# Side-chain chemistry at a minibinder interface with a glutaredoxin-like protein

The site on this glutaredoxin-like protein from Actinomycetes posed a mixed chemical problem. Exposed aromatic rings, prolines and loop backbone lay among arginines and glutamates, so a binder had to cover nonpolar surface while accommodating charges of both signs.

Target sequence: MADSQASTSPQSSDRQAIEVYWRPGCPFCRRLMRALRGSGLTLREVNIWEDAEAAARVRSVADGNETVPTVFIGDRALVNPSSRQVFAAIGHQPPPRLWDRLRGR

Starting binder, 78 residues: QEFEEEFLEDFRESLEEEQLEEMYEELGFDPRREEPSRREIAIDYIRYYRYQIRRGYPRYFNENERRFYRYVVRRYLQ

At each step, a script mutated the best design so far, called the baseline. All structures and binding outcomes were model predictions, and experiments might show something different.

## Step 1: Tyr60Ser and Asn64Asp

The binder's loop residue Tyr60 lay against target Arg23 and Glu66, and its Asn64, in helix 4, touched target Phe28. Following Tyr60Ser and Asn64Asp, the binder was predicted to bind more strongly, and both mutations entered the baseline.

Ser60 made a backbone hydrogen bond with target Val68, as did binder Arg59 with target Glu66, while Asp64 added a hydrogen bond to target Asn80. Closer pairing of the loops may have helped, although neither mutation was tested alone.

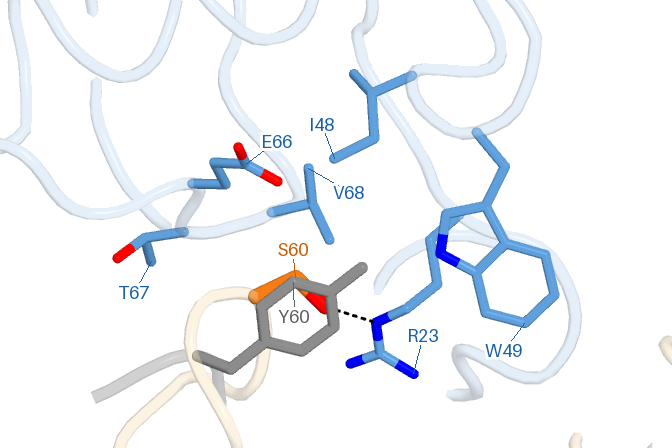
Tyr60Ser near target Arg23, Glu66 and Val68, with the old side chain gray, the new one orange and target residues blue. Dashes in these pictures mark polar contacts in a single prediction; the discussion ignores those that don't recur across predictions.

## Step 2: Leu20Glu

Leu20, in a binder loop, rested on target Pro24. Judged against the baseline, the Leu20Glu variant's predicted hold was looser, and it was discarded.

Glu20 still reached the proline but lay near target Glu50. Repulsion between the acids probably outweighed a new salt bridge from binder Glu13 to target Arg34.

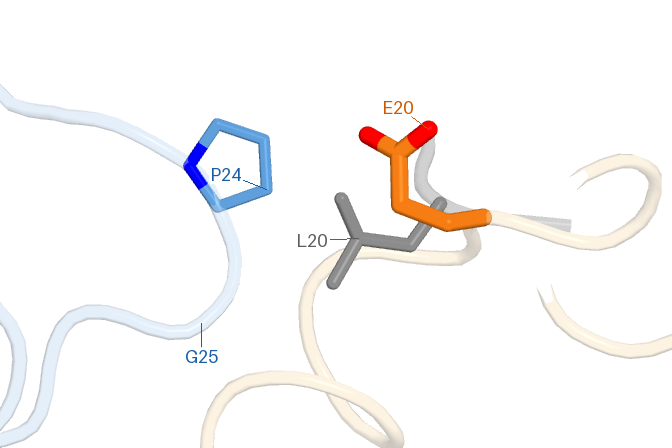
Leu20Glu beside target Pro24 and Gly25.

## Step 3: Glu6Arg, Asp10Phe and Glu13Asp

On binder helix 1, Glu6 formed a salt bridge with target Arg31, Asp10 with target Arg31 and Arg34, and Glu13 with target Arg30. Together, Glu6Arg, Asp10Phe and Glu13Asp appeared to impair predicted binding severely and were rejected.

No reliable complex emerged. Removing one negative charge and reversing another plausibly spoiled the match to the arginine-rich target helix.

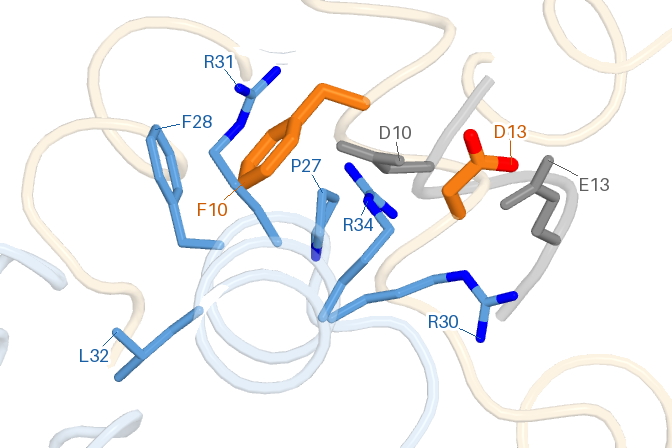
Asp10Phe and Glu13Asp overlaid on the baseline pose, near target Arg30, Arg31 and Arg34.

## Step 4: Tyr48Glu and Arg59Leu

Tyr48, in binder helix 3, hydrogen-bonded to the target's Arg23 and Pro24 backbone and touched its Gly25 and Trp49. Binder Arg59 bonded to the target backbone at Gly64 and Glu66. The expected effect of Tyr48Glu with Arg59Leu was much weaker binding, so neither was kept.

The variant could not be placed with confidence. Glutamate lacks tyrosine's ring and reach, which offered one explanation, but the mutations were not separated.

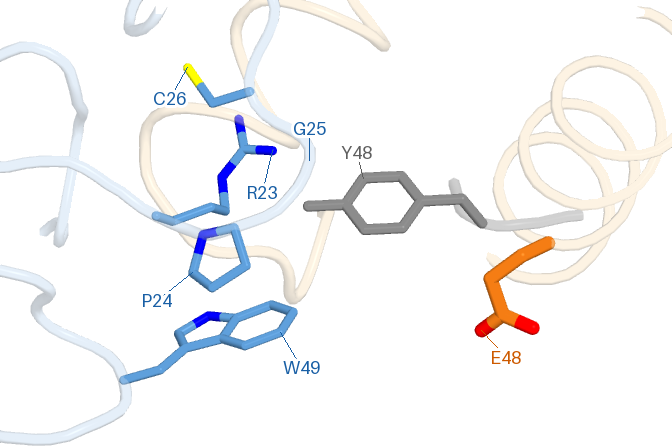
Tyr48Glu overlaid on the baseline pose, near target Arg23, Pro24 and Trp49.

## Step 5: Ser14Met

Ser14, in binder helix 1, sat against target Gly25. With Ser14Met installed, the design was modelled as a far inferior binder, and serine stayed.

Methionine spread onto target Cys26, Pro27 and Arg30, but binder Asp10, Phe11 and Tyr48 each lost some packing. The larger side chain probably disturbed a close fit around the target loop.

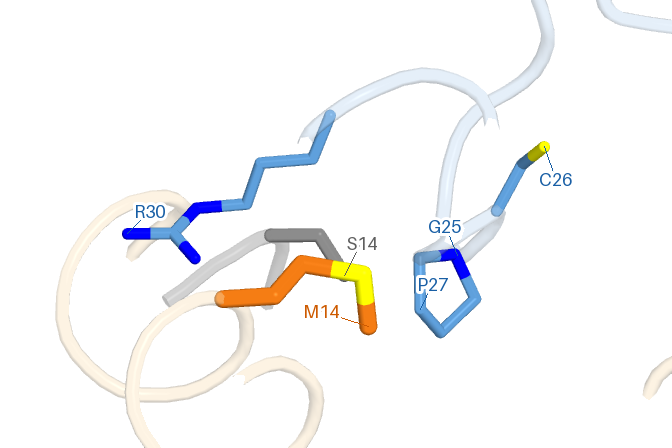
Ser14Met with target Gly25, Cys26, Pro27 and Arg30.

## Step 6: Arg59Ser

The binder's loop residue Arg59 was hydrogen-bonded to the backbone of target Gly64 and Glu66. Arg59Ser was predicted to leave the design better able to bind, and it joined the baseline.

Serine kept the backbone pairing with target Glu66, bonded to that backbone through its hydroxyl and touched target Asn65. Removing a positive charge near the target's own Arg59 may also have helped. Binder Phe11 meanwhile lost contact with target Pro27.

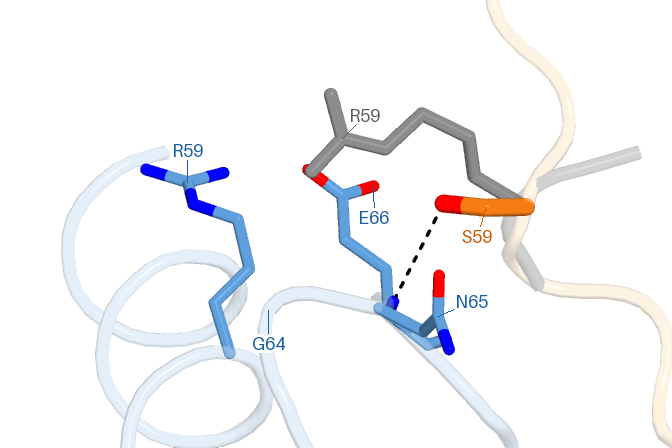
Binder Arg59Ser beside target Arg59, Gly64, Asn65 and Glu66.

## Step 7: Asp64Trp

Binder Asp64 touched target Phe28 and hydrogen-bonded to target Asn80. Following Asp64Trp, computed binding was far weaker, and the baseline stood.

No dependable binding geometry was found. The indole may have been too bulky for this position, and it could not accept a hydrogen bond as the carboxylate had.

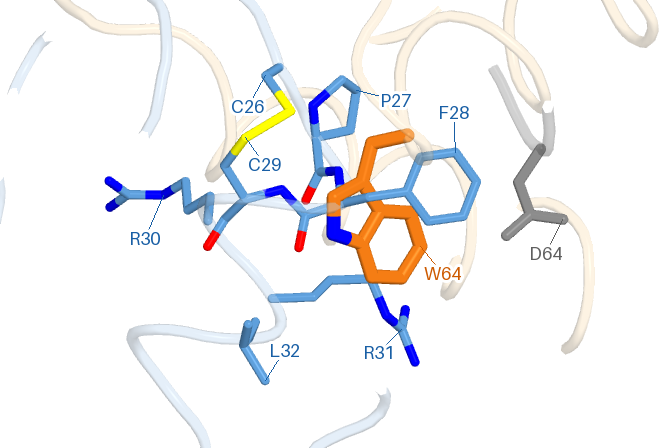
Asp64Trp overlaid on the baseline pose, near target Pro27, Phe28 and Arg31.

## Step 8: Phe7Leu, Glu16Pro and Glu26Arg

In binder helix 1, Phe7 covered target Pro27 and Phe28, and Glu16 touched target Trp22. Binder Glu26, in helix 2, had no persistent target contact. Relative to the baseline, the modelled hold with Phe7Leu, Glu16Pro and Glu26Arg was far looser, and the set was dropped.

The complex was too uncertain to interpret. Proline might have distorted helix 1, but no single mutation could be blamed.

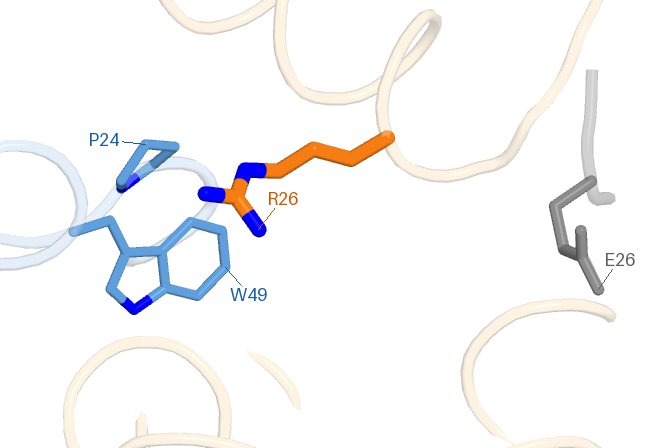
Glu26Arg overlaid on the baseline pose, with target Pro24 and Trp49.

## Step 9: Gln52Arg

Gln52, in binder helix 3, lay against target Trp49. Gln52Arg appeared to impair predicted binding greatly and was not retained.

The binder had no trustworthy placement. Although arginine can stack on tryptophan, a longer, cationic side chain may have been poorly tolerated so near target Arg23.

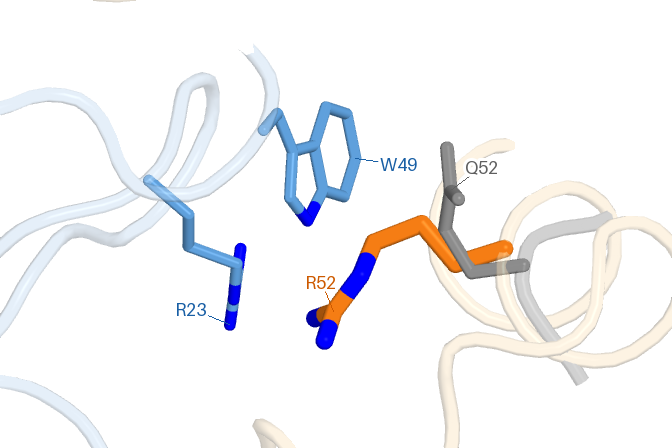
Gln52Arg with target Arg23 and Trp49.

## Step 10: Ile41Leu

Ile41, also in binder helix 3, made no lasting contact with the target. The predicted effect of Ile41Leu was stronger binding, and it was carried forward.

Leu41 likewise stayed off the target, but binder Phe11 regained its contact with target Pro27. Repacking within the binder was a possible cause, as no direct contact explained the gain.

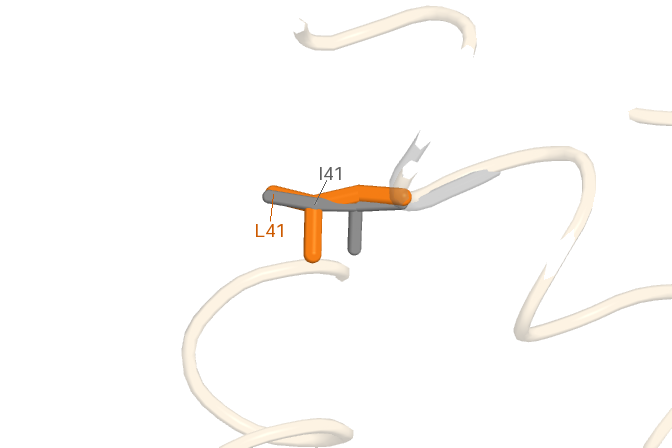
Ile41Leu, with no target residue close enough to be drawn.

## Step 11: Phe7Leu

Binder Phe7 now touched target Pro27, Phe28 and Arg31. With Phe7Leu alone installed, the design was predicted to be a roughly equivalent binder, and the baseline was unchanged.

Leucine still met target Pro27 and Phe28, while binder Phe3 took up contact with target Arg31. An aromatic ring therefore seemed dispensable at position 7.

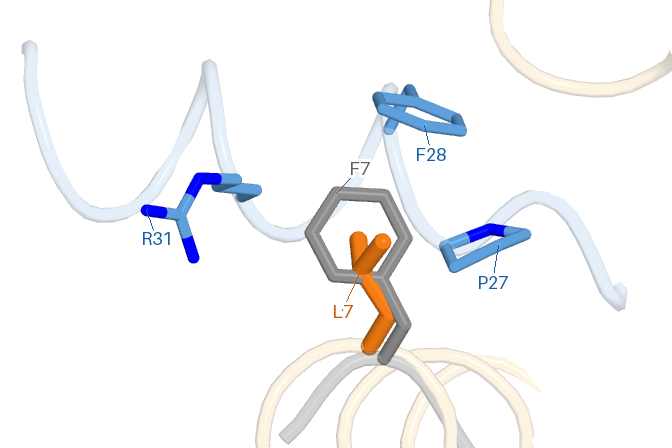
Phe7Leu beside target Pro27, Phe28 and Arg31.

## Step 12: Phe7Leu, Tyr57Arg and Val73Lys

Binder Phe7 covered the same patch, the binder's loop residue Tyr57 touched target Trp49, and its Val73, in helix 4, had no stable target contact. Phe7Leu, Tyr57Arg and Val73Lys together were expected to leave the design better able to bind, and all were adopted.

Leu7 retained only target Phe28, Arg57 formed a salt bridge with target Glu66, and Lys73 stayed outside the interface. Binder Glu17 also paired with target Arg30, which binder Asp10 ceased to bridge. The new ion pairs plausibly helped, although Tyr57Arg was never isolated.

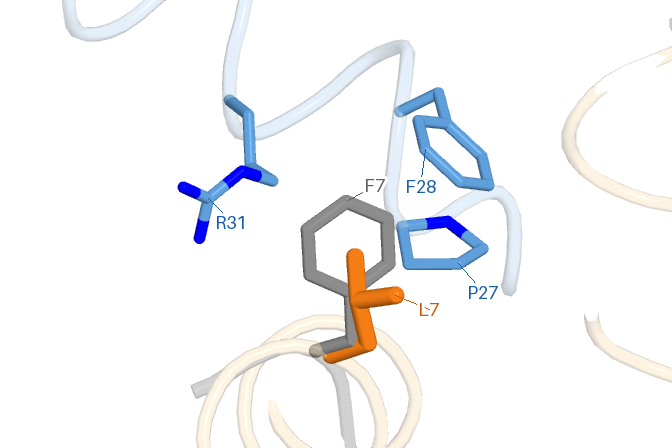
Phe7Leu in the combined variant, with target Pro27, Phe28 and Arg31.

## Step 13: Asp10Trp

Binder Asp10 touched target Pro27 and Arg30 and formed salt bridges with target Arg31 and Arg34. Following Asp10Trp, the design was predicted to bind far more weakly and was set aside.

The binder shifted, Trp10 found no steady partner, and binder Phe11 and Ser14 lost interactions with the target loop. The small acid had probably anchored helix 1 among the arginines.

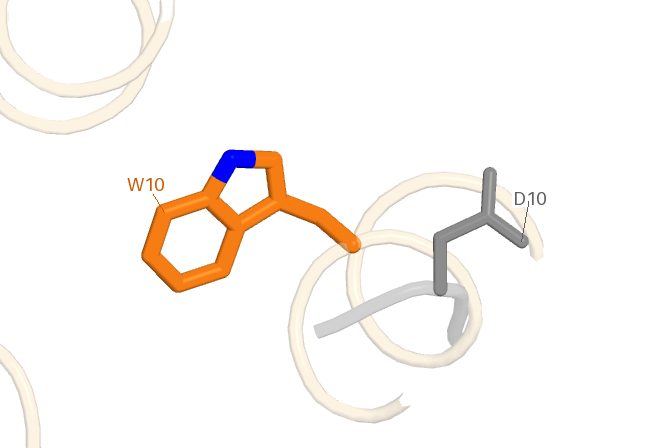
Asp10Trp, with the old binder overlaid on the new pose and no target residue near enough to draw.

## Step 14: Glu13Asp, Ser14Gln and Phe61Leu

Binder Glu13 paired with target Arg30, binder Ser14 bonded to the backbone of target Gly25, and binder Phe61 lay on target Arg23. Against the baseline, the computed hold with Glu13Asp, Ser14Gln and Phe61Leu was much looser, and none was kept.

Gln14 made broader contact, but Asp13 and Leu61 only grazed their arginines. Lost reach at those positions, crowding at position 14 as suspected for methionine, or both could have been responsible.

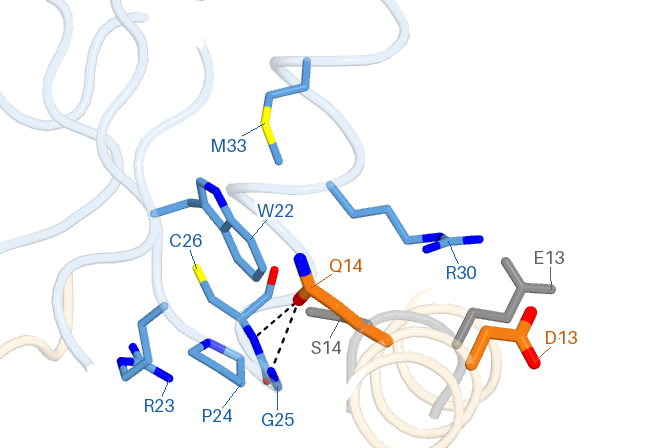
Ser14Gln and Glu13Asp near target Trp22, Pro24, Gly25 and Arg30.

## Step 15: Asp10Glu

Binder Asp10 bridged target Arg31 and Arg34, and Asp10Glu lengthened it by one methylene group. The mutation appeared to impair modelled binding, so aspartate remained.

Glu10 bridged target Arg30 and Arg34 instead, while binder Glu17 lost its salt bridge and binder Leu15 and Glu18 lost packing. Charge alone seemed insufficient, with the placement of the carboxylate also mattering.

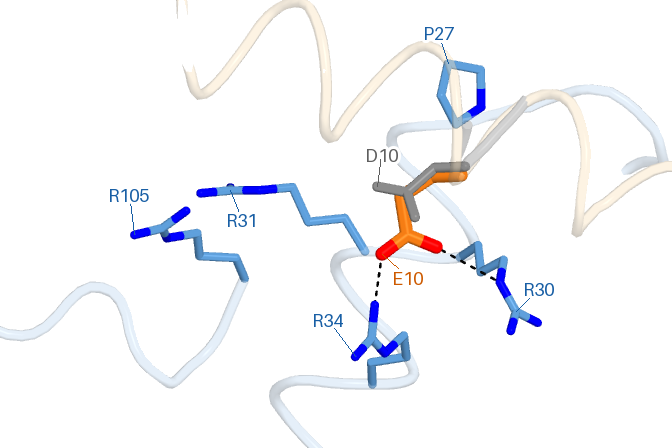
Asp10Glu among target Pro27, Arg30, Arg31 and Arg34.

## Step 16: Gln52Lys

Binder Gln52 still rested on target Trp49. The computed effect of Gln52Lys was much weaker binding, and glutamine was retained.

The binder moved, Lys52 made no consistent contact, and binder Leu15, Glu17 and Glu18 lost interactions. Together with the arginine result, this suggested that long, positive side chains did not suit the position.

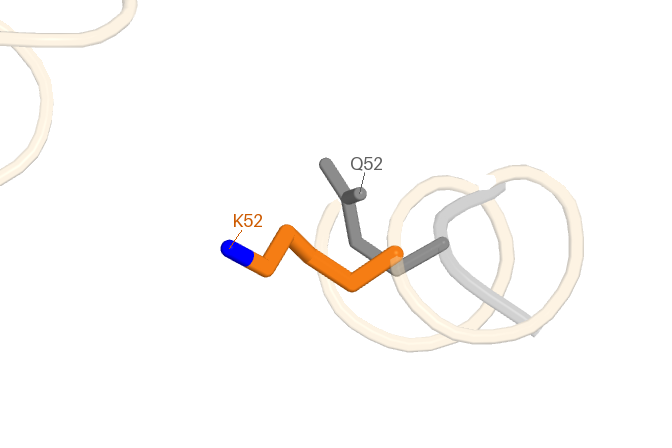
Gln52Lys, with the old binder overlaid on the new pose and no target residue within drawing range.

## Step 17: Tyr48Trp and Ser59Arg

Binder Tyr48 hydrogen-bonded to target Arg23 and Pro24, and binder Ser59 paired with the backbone of target Glu66. With Tyr48Trp and Ser59Arg installed, the design was predicted to be a far inferior binder and was rejected.

Trp48 packed against target Pro24, Gly25 and Trp49 without tyrosine's hydrogen bonds, and the restored arginine approached the like charge of target Arg59. Both may have contributed, as step 6 had already favored serine over arginine.

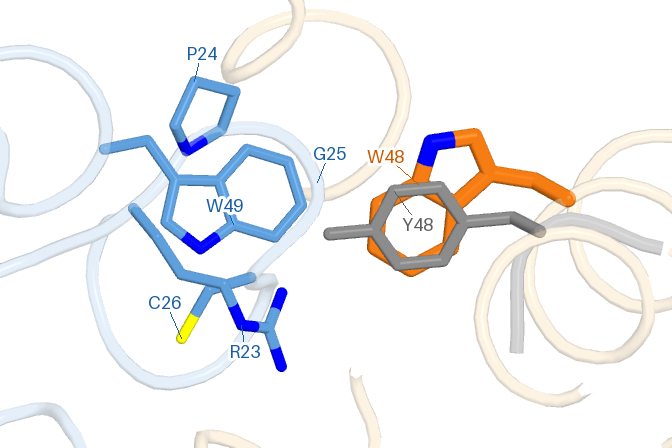
Tyr48Trp with target Arg23, Pro24, Gly25 and Trp49.

## Step 18: Asp64Asn and Glu65Gly

In binder helix 4, Asp64 bonded to target Asn80, Glu65 formed a salt bridge with target Arg23, and both touched target Phe28. Asp64Asn with Glu65Gly was predicted to leave the design far less able to bind, and the baseline stood.

No credible arrangement was obtained. Asparagine had been tolerated in the starting design, so suspicion fell tentatively on glycine, which removed an ion pair and tends to destabilize helices.

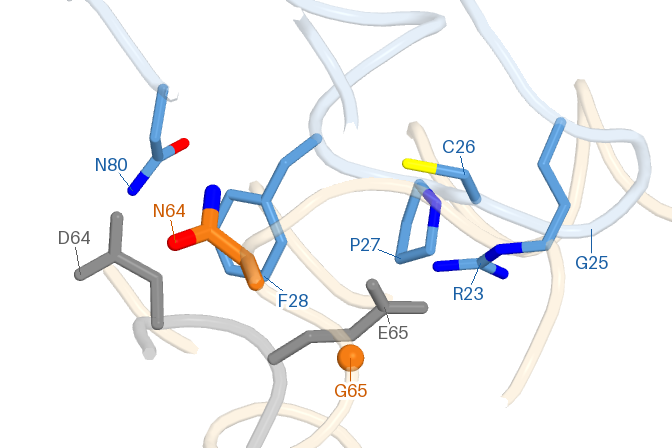
Glu65Gly and Asp64Asn overlaid on the baseline pose, near target Arg23, Phe28 and Asn80.

## The final design and the target's preferences

The best design came from step 12 and carried Phe7Leu, Ile41Leu, Tyr57Arg, Arg59Ser, Tyr60Ser, Asn64Asp and Val73Lys. It was predicted to bind far better than the starting design, through a confidently modelled interface.

Final sequence: QEFEEELLEDFRESLEEEQLEEMYEELGFDPRREEPSRRELAIDYIRYYRYQIRRGRPSSFNEDERRFYRYVKRRYLQ

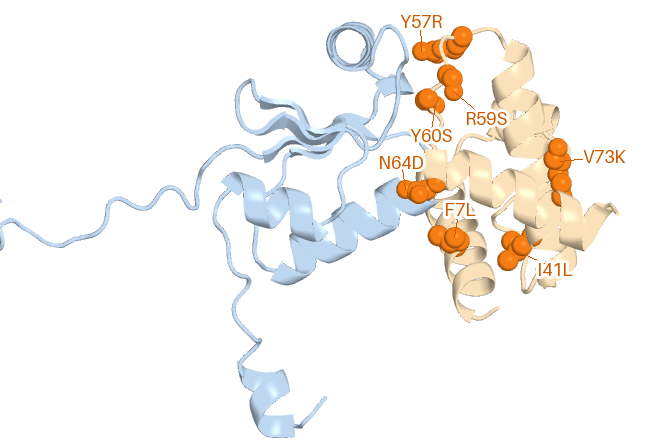
The final complex, with the target pale blue, the binder pale orange and side chains that differ from the start as orange spheres.

The predictions favored an acidic face on binder helix 1, at positions 6, 10, 13 and 17, opposite target Arg30, Arg31 and Arg34, with aspartate preferred at 10. Nearby, they favored a small serine at binder position 14 and leucine over glutamate at 20, while 7 accepted leucine or phenylalanine. Around target Trp49, they favored keeping binder Tyr48, which combined packing with hydrogen bonding, and neutral Gln52.

In the following binder loop, the preferred designs had serines at 59 and 60 pairing with the target backbone, Arg57 facing target Glu66, and Phe61 on target Arg23. Binder Asp64 and Glu65 covered target Phe28 while bonding to its neighbors at the site. Support for several of these residues came only from combined mutations.

The predictions disfavored bulk at binder positions 10, 14 and 64, positive side chains at 52 and 59, and added negative charge near target Glu50. A larger side chain that gained contacts at its neighbors' expense tended to weaken predicted binding.